# Mutational analysis of a nanobody against a Methanosarcina protein

The target was a methyltransferase domain-containing protein from Methanosarcina.

Target sequence: MSKPKSVWEEFFTGKRSGGHRSSAEEFISKEAREKLFHLDGGKTLLDFGCGAGELLVYYALEYERLVGADFSESMLDEASKRIRARKCENITLILADDKTVWEKLDFSFDRITAAGVIQYLTYEEVDNFISNASEHLNKGGKIVLFDLLDPRLYPLWKIGYFSRNFGCRTLFCKIGFEAFTVVSASLKNRPRDILGYAHKPCTIEKIANKHGFKMEYVQSMYYEYKYHAIMSRE

Starting nanobody, numbered sequentially along the chain: QVQLQESGGGLVQAGGSLRLSCAVSGITVSYYQMYWYRQAPGKQRELVAIIYRSGNTNYADSAKGRFTISRDNTKNTVYLQMDNLKPEDTAVYYCNALHKEGDYWGQGTQVTVSS

In silico complex, binder last:
């Protein structure tokens, strides 16, 4: 069951970032460098859910051709401004969602990536995304999903487990709040978390294997509760 | 302790060649994406060349056909061969090692190309 497109538009037009990407330009460059390490070369890249193009302009330094796709016109307007300011000449932007993007592509890619987007897709939508991505991937290419919520680590992050100030008092207060949040969301028949779906790594790996990929799990360097899924064929 | 030490810079006439070396200690270069950047006075630091963990390479447009990045894993050293140098290539050249857990920079070496 996919989330309505309007839910994601309301989230983005309400100017709520996932709170976990709202950062200074210096931090964005560090995020991009970690991701470039995992992308590990290639000539052509598709960035699905490119948003305002913060990562895309850094990828452009290392790729011959890039396509950035997003369903938000306002995000793509901002991305276009950023691309012009950075004088990037190798990026094409397209307005599309996870269903319409594939018909708008006229070539295959060495890298297909999505950063901070998979959390907004249901299991079936992720399955379809990987299936379609595999058909638009050049031989030897990779699908690289960045910044997925790790359901084993995300609850620990919410109670401050990774903070330097973590302690027993903090633990008790935060556990109580989280239990209330889960019960409240269930009673209101709402999504459990505004950040989206926390797909288990083993679930993502099963989808990858189903489509002929081997998956490498990597914990995010900068977000303790997130992981990356690096998928390669052989 | 990770250290990247560039060497091989200097003064050279236009059309000449230089070979820069980046001697690396504290890490194994083959586990890293290795970069050369340069920064001319008053300008932003810019990418010159990349050698990926696979051994594949990539170059900025200004460097294509003139510069060659290479890696010697037994010496744990990365090189930048610069041929047909132009005055516009005058800059401080930096070696950079990128890994998911570290992003290390050298101190830089000056390259000056006289016309």
């Amino acid at each position: 069951m996919s989330k309505p497109k309007s839910v994601w538009e309301e989230f983005f037009t309400g100017k709520r970032s996932g709170g976990h990407r709202s950062s200074a330009e210096e931090f964005i460059s560090k995020e991009a460098r970690e991701k470039l390490f995992h992308l590990d070369g290639g000539k052509t890249l598709l960035d699905f859910g490119c948003g305002a193009g913060e990562l895309l302009v850094y990828y452009a330094l290392e790729y011959e051709r890039l396509v950035g796709a997003d369903f938000s016109e306002s995000m793509l307007d901002e991305a276009s401004k950023r691309i012009r300011a950075r004088k990037c000449e190798n990026i094409t932007l397209i307005l599309a969602d996870d269903k319409t993007v594939w018909e708008k592509l006229d070539f295959s890619f060495d890298r297909i990536t999505a950063a901070g987007v998979i959390q907004y897709l249901t299991y079936e939508e992720v399955d379809n995304f990987i299936s379609n991505a595999s058909e638009h991937l050049n031989k030897g290419g990779k699908i690289v999903l960045f910044d997925l919520l790790d359901p084993r680590l995300y609850p620990l992050w919410k109670i401050g487990y990774f903070s330097r100030n973590f302690g027993c008092r903090t633990l008790f207060c935060k556990i109580g709040f989280e239990a209330f949040t889960v019960v409240s969301a269930s009673l209101k028949n709402r999504p459990r978390d505004i950040l989206g779906y926390a797909h288990k790594p083993c679930t993502i790996e099963k989808i990858a294997n189903k489509h002929g990929f081997k998956m490498e799990y990597v914990q995010s360097m900068y977000y303790e509760y997130k992981y990356h899924a690096i998928m390669s064929r052989e | 302790q990770v250290q990247l030490q560039e060497s091989g810079g200097g003064l050279v006439q236009a059309g000449g060649s230089l070979r820069l070396s980046c001697a690396v200690s504290g890490i194994t270069v083959s586990y890293y994406q290795m970069y050369w950047y340069r920064q001319a006075p008053g300008k932003q630091r810019e990418l010159v060349a990349i050698i990926y963990r696979s051994g594949n390479t990539n170059y900025a447009d200004s460097a294509k056909g003139r510069f060659t990045i290479s890696r010697d894993n037994t010496k744990n050293t990365v090189y930048l061969q610069m041929d047909n140098l132009k005055p516009e290539d005058t800059a401080v050249y930096y070696c950079n090692a990128l890994h998911k857990e570290g992003d290390y920079w050298g101190q830089g070496t000056q390259v000056t190309v006289s016309s």

All structures and binding effects here are model predictions, and experiments might show otherwise.

## 1. K100T

Edited by K100T, the binder was predicted to bind the target much less strongly. In CDR3, K100 had rested against target F37 and H38. A short threonine may have covered less of that aromatic surface, but the mutant could not be placed reliably enough to tell.

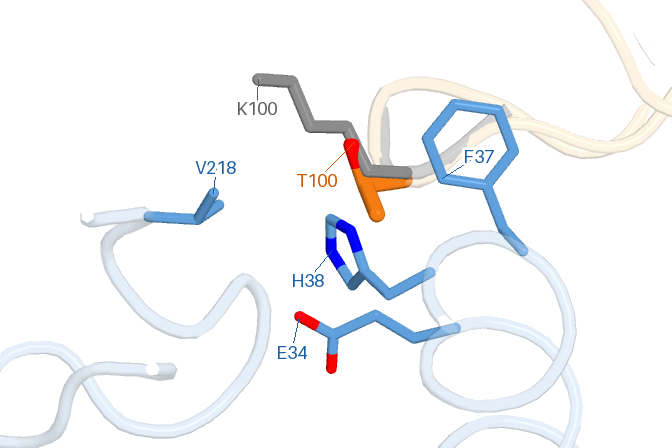
K100T laid onto the parent pose near target E34, F37 and H38, with the old side chain gray, the new one orange and target residues blue. Dashes in these pictures mark polar contacts in a single prediction; a bond that most other predictions lack is treated as absent in the text.

## 2. I50R

When we introduced I50R, the model gave far looser binding. I50 of CDR2 had packed against target E62. Although arginine can pair with glutamate, no credible complex emerged, perhaps because the site lacked room for so long a side chain.

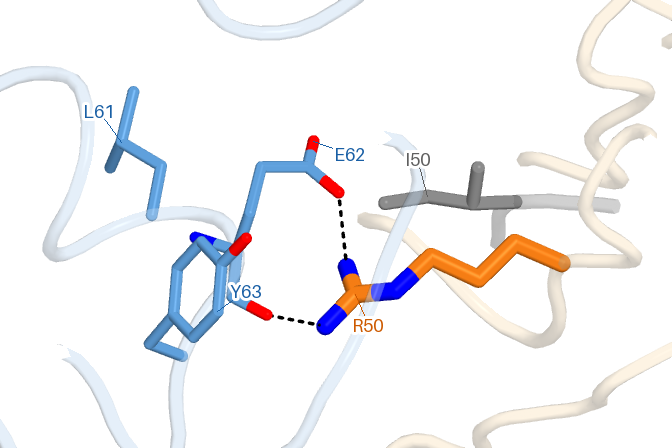
I50R with target L61, E62 and Y63.

## 3. Y52N and E101I

The Y52N/E101I mutant showed much poorer predicted binding, with no dependable pose. Y52 of CDR2 had lain across target D40 and G41, whereas E101 of CDR3 only grazed target M221. Losing a flat ring against that exposed loop seemed the likelier cause, though neither mutation was tested alone.

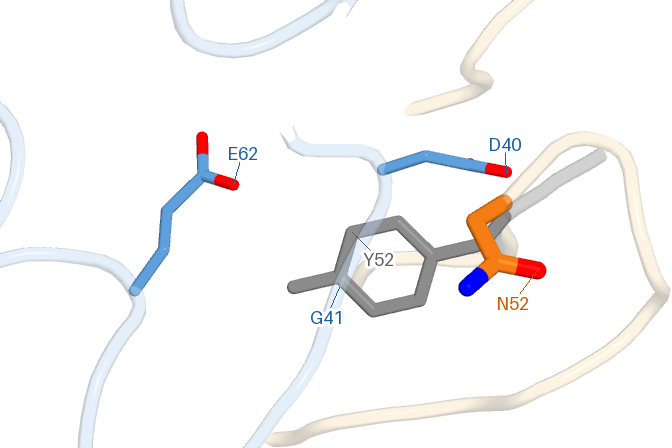
Y52N laid onto the parent pose near target D40, G41 and E62.

## 4. N58S and L98Y

N58S with L98Y probably impaired binding severely. N58 of CDR2 had hydrogen-bonded to the backbone of target E62, and L98 of CDR3 had packed against target R33 and F37. Serine may have fallen short of its partner, or tyrosine may have crowded the helix; the pose was too uncertain to decide.

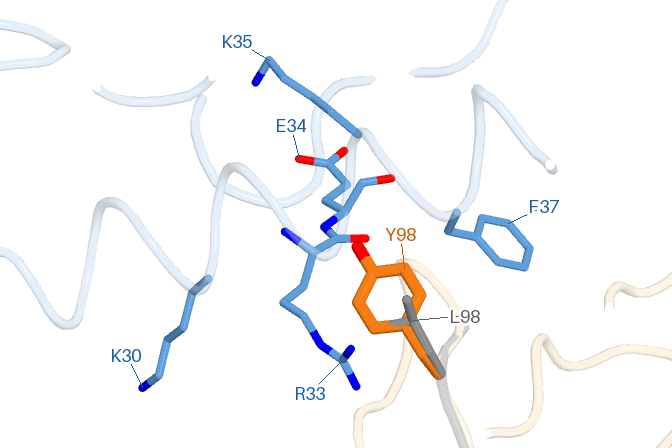
L98Y laid onto the parent pose near target R33, E34 and F37.

## 5. Y35K

With Y35K, the binder was expected to hold the target much less strongly. Y35 of CDR1 had touched target R33 and E62 and hydrogen-bonded to the latter. The mutant had no reliable placement. Lysine plausibly lost the ring's packing while bringing positive charge close to the target arginine.

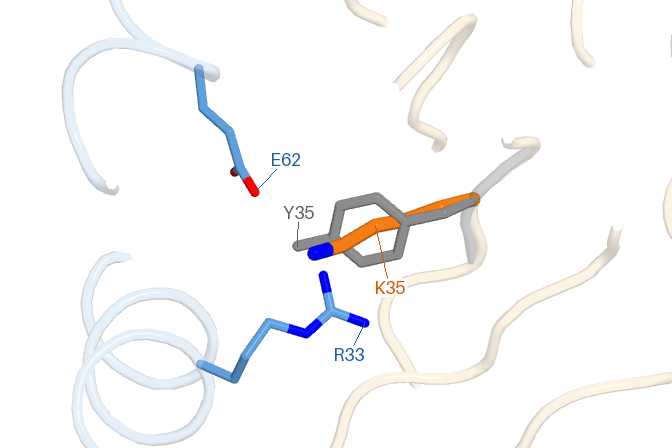
Y35K laid onto the parent pose near target R33 and E62.

## 6. Q33A

Introducing Q33A gave tighter predicted binding. Like the glutamine, alanine at this CDR1 position touched target F37, but the pose shifted, possibly because the smaller residue let the binder settle differently.

Binder Y32 gained contact with target M221, Y52 reached target L36, and R53 formed a hydrogen bond to target H38. In exchange, binder Y35 stopped packing on target E62, and the hydrogen bonds from binder Y37 to target R33 and from binder R53 to the target F37 backbone were lost. This mutant became the parent sequence.

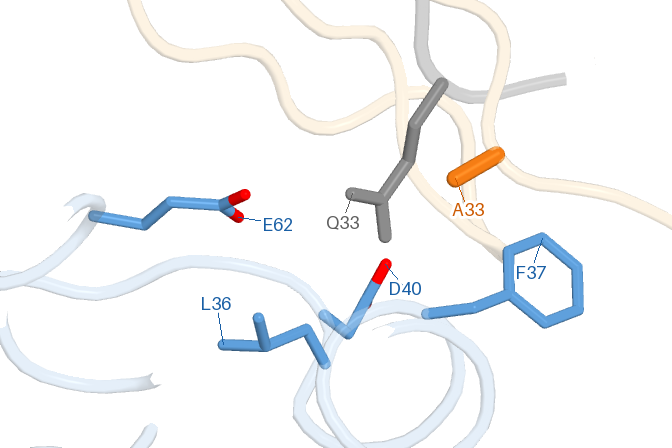
Q33A with target L36, F37, D40 and E62.

## 7. Y32F and L98K

The Y32F/L98K mutant showed far poorer computed binding and no trustworthy pose. In the parent sequence, Y32 of CDR1 touched target M221, and L98 lay against target K30 and R33. Lysine beside these positive residues may have been repelled, although the hydroxyl lost at position 32 could also have mattered.

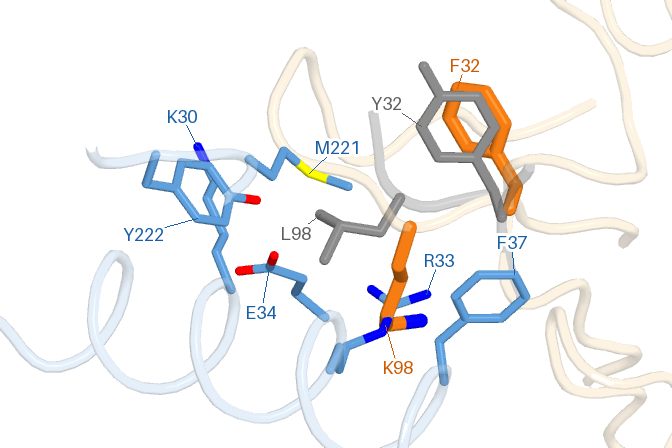
L98K and Y32F laid onto the parent pose near target K30, R33 and M221.

## 8. Y32F and L98Q

Y32F with L98Q probably weakened binding greatly, and the complex was again unresolved. Glutamine is neutral, so charge repulsion could not account for both mutants. Either leucine's nonpolar packing on the stems of target K30 and R33 was important, or the shared Y32F mutation, beside target M221, was costly.

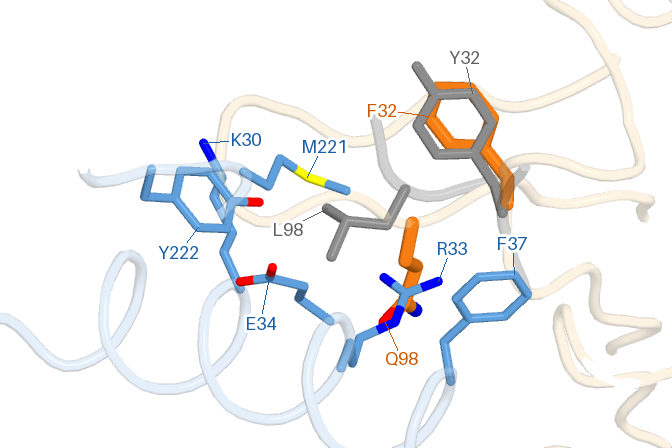
L98Q and Y32F laid onto the parent pose near target K30, R33 and M221.

## 9. I50L and Y52L

Edited by I50L and Y52L, the binder was predicted to bind much less strongly and lacked a convincing pose. I50 had packed on target E62, while Y52 had covered target L36, D40 and G41 and hydrogen-bonded to E62. Leucine at 52 could supply neither a ring nor that bond, but altered branching at 50 may also have contributed.

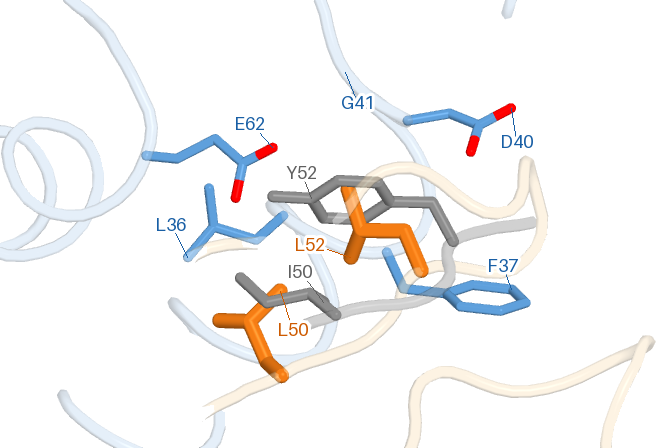
Y52L and I50L with target L36, D40, G41 and E62.

## 10. Y35F

When we introduced Y35F, modelled binding became far looser, with no reliable pose. In this parent sequence, Y35 only packed against target R33, which phenylalanine should also manage, so the contacts did not explain the result. Together with Y35K, it suggested a role for the tyrosine hydroxyl.

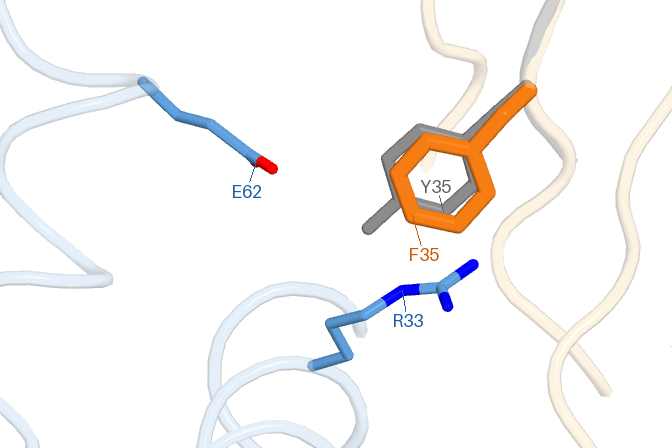
Y35F laid onto the parent pose near target R33 and E62.

## 11. I50T and K100T

The I50T/K100T mutant showed better predicted binding. K100 had packed on target M221 and Y222 and formed a salt bridge with E224; T100 lay against target F37 instead. T50 only brushed target E62, where isoleucine had packed.

The pose moved again. Binder Y35 traded packing on target R33 for E62, binder Y37 regained its hydrogen bond to target R33, and framework L47 met target L61. Binder Y32 and A33 left target M221 and F37, respectively.

K100T alone had fared badly in the starting sequence, so its effect seemed to depend on Q33A, I50T or both. Smaller side chains may have allowed the new seating, but neither new mutation could be credited individually. Both were carried into the parent sequence.

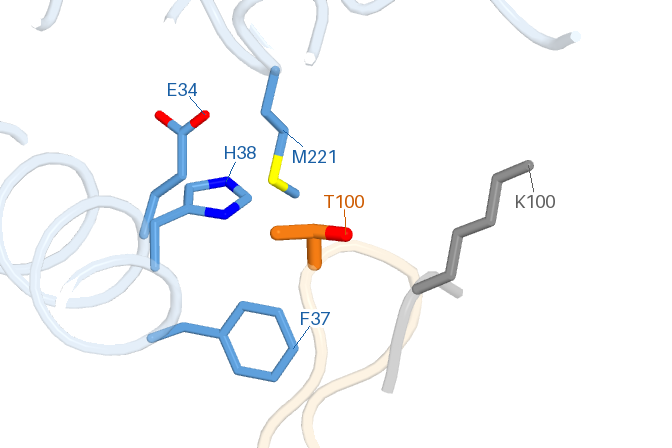
K100T with target E34, F37, H38 and M221, the old binder laid onto the new pose.

## 12. Y52F and N58K

Y52F with N58K probably impaired binding greatly, leaving no dependable pose. Y52 had packed on target D40 and G41 and hydrogen-bonded to E62, while N58 had touched target E62 and bonded to the L61 backbone. Phenylalanine kept the ring without its hydroxyl, and lysine replaced a compact amide, so either hydrogen bond may have been the critical loss.

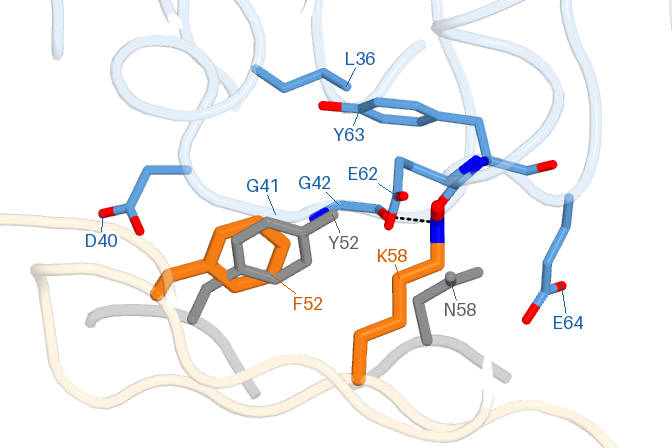
Y52F and N58K with target D40, G41, E62 and Y63.

## 13. R53F

With R53F, the binder was expected to bind much less strongly. R53 of CDR2 had packed on target F37 and D40, hydrogen-bonded to the F37 backbone and formed a salt bridge with D40; its own backbone also bonded to D40. The mutant could not be positioned reliably, presumably because phenylalanine offered neither charge nor side-chain hydrogen bonds.

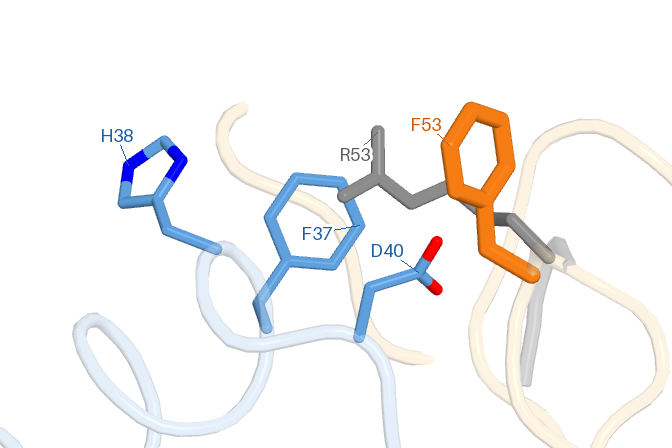
R53F laid onto the parent pose near target F37, H38 and D40.

## 14. Y52R and T100R

Introducing Y52R and T100R gave far looser predicted binding and no credible complex. Despite the acidic target residues D40 and E62 beside Y52, arginine may have been a poor match for the ring's shape. Alternatively, R100 may have been too bulky where threonine had met target F37.

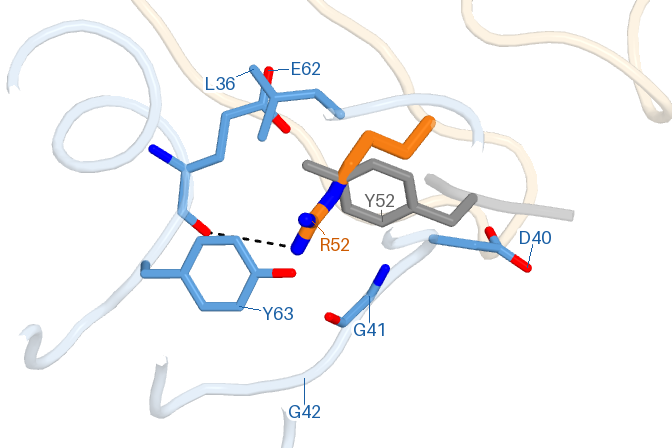
Y52R with target D40, G41 and E62.

## Final design and target preferences

The best design carried Q33A, I50T and K100T. Its predicted binding was far better than that of the starting nanobody, with moderate confidence in the interface.

Final sequence: QVQLQESGGGLVQAGGSLRLSCAVSGITVSYYAMYWYRQAPGKQRELVATIYRSGNTNYADSAKGRFTISRDNTKNTVYLQMDNLKPEDTAVYYCNALHTEGDYWGQGTQVTVSS

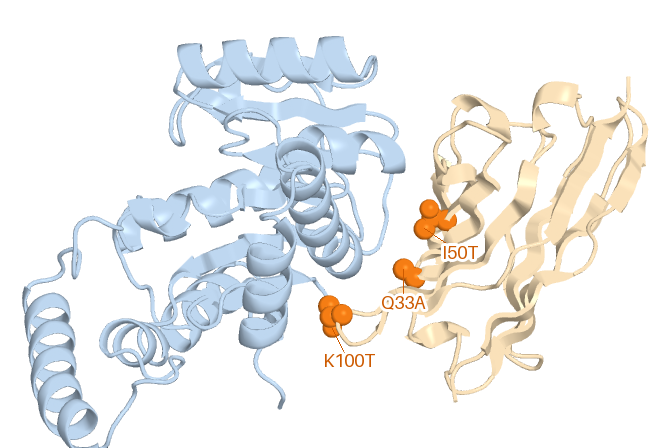
The whole final complex, with the target pale blue, the binder pale orange and side chains that differ from the start as orange spheres.

The predictions favored polar anchors on three charged target residues. Target R33 took a salt bridge from binder D103, hydrogen bonds from Y37 and N96, and packing from L98. Target D40 paired with binder R53 and hydrogen-bonded to S54 and N56. Target E62 accepted hydrogen bonds from binder Y35 and Y52. Around these anchors, binder H99 and T100 covered target F37, while L47 and N58 engaged target L61.

Small residues were favored at binder position 33 and, in combination, at 50 and 100. The predictions argued against replacing Y35 or R53 and, less directly because those mutations came in pairs, Y52, N58 or L98. Every mutant that added lysine or arginine fared much worse, even beside acidic target residues, suggesting that shape and hydrogen-bond geometry mattered more than extra positive charge.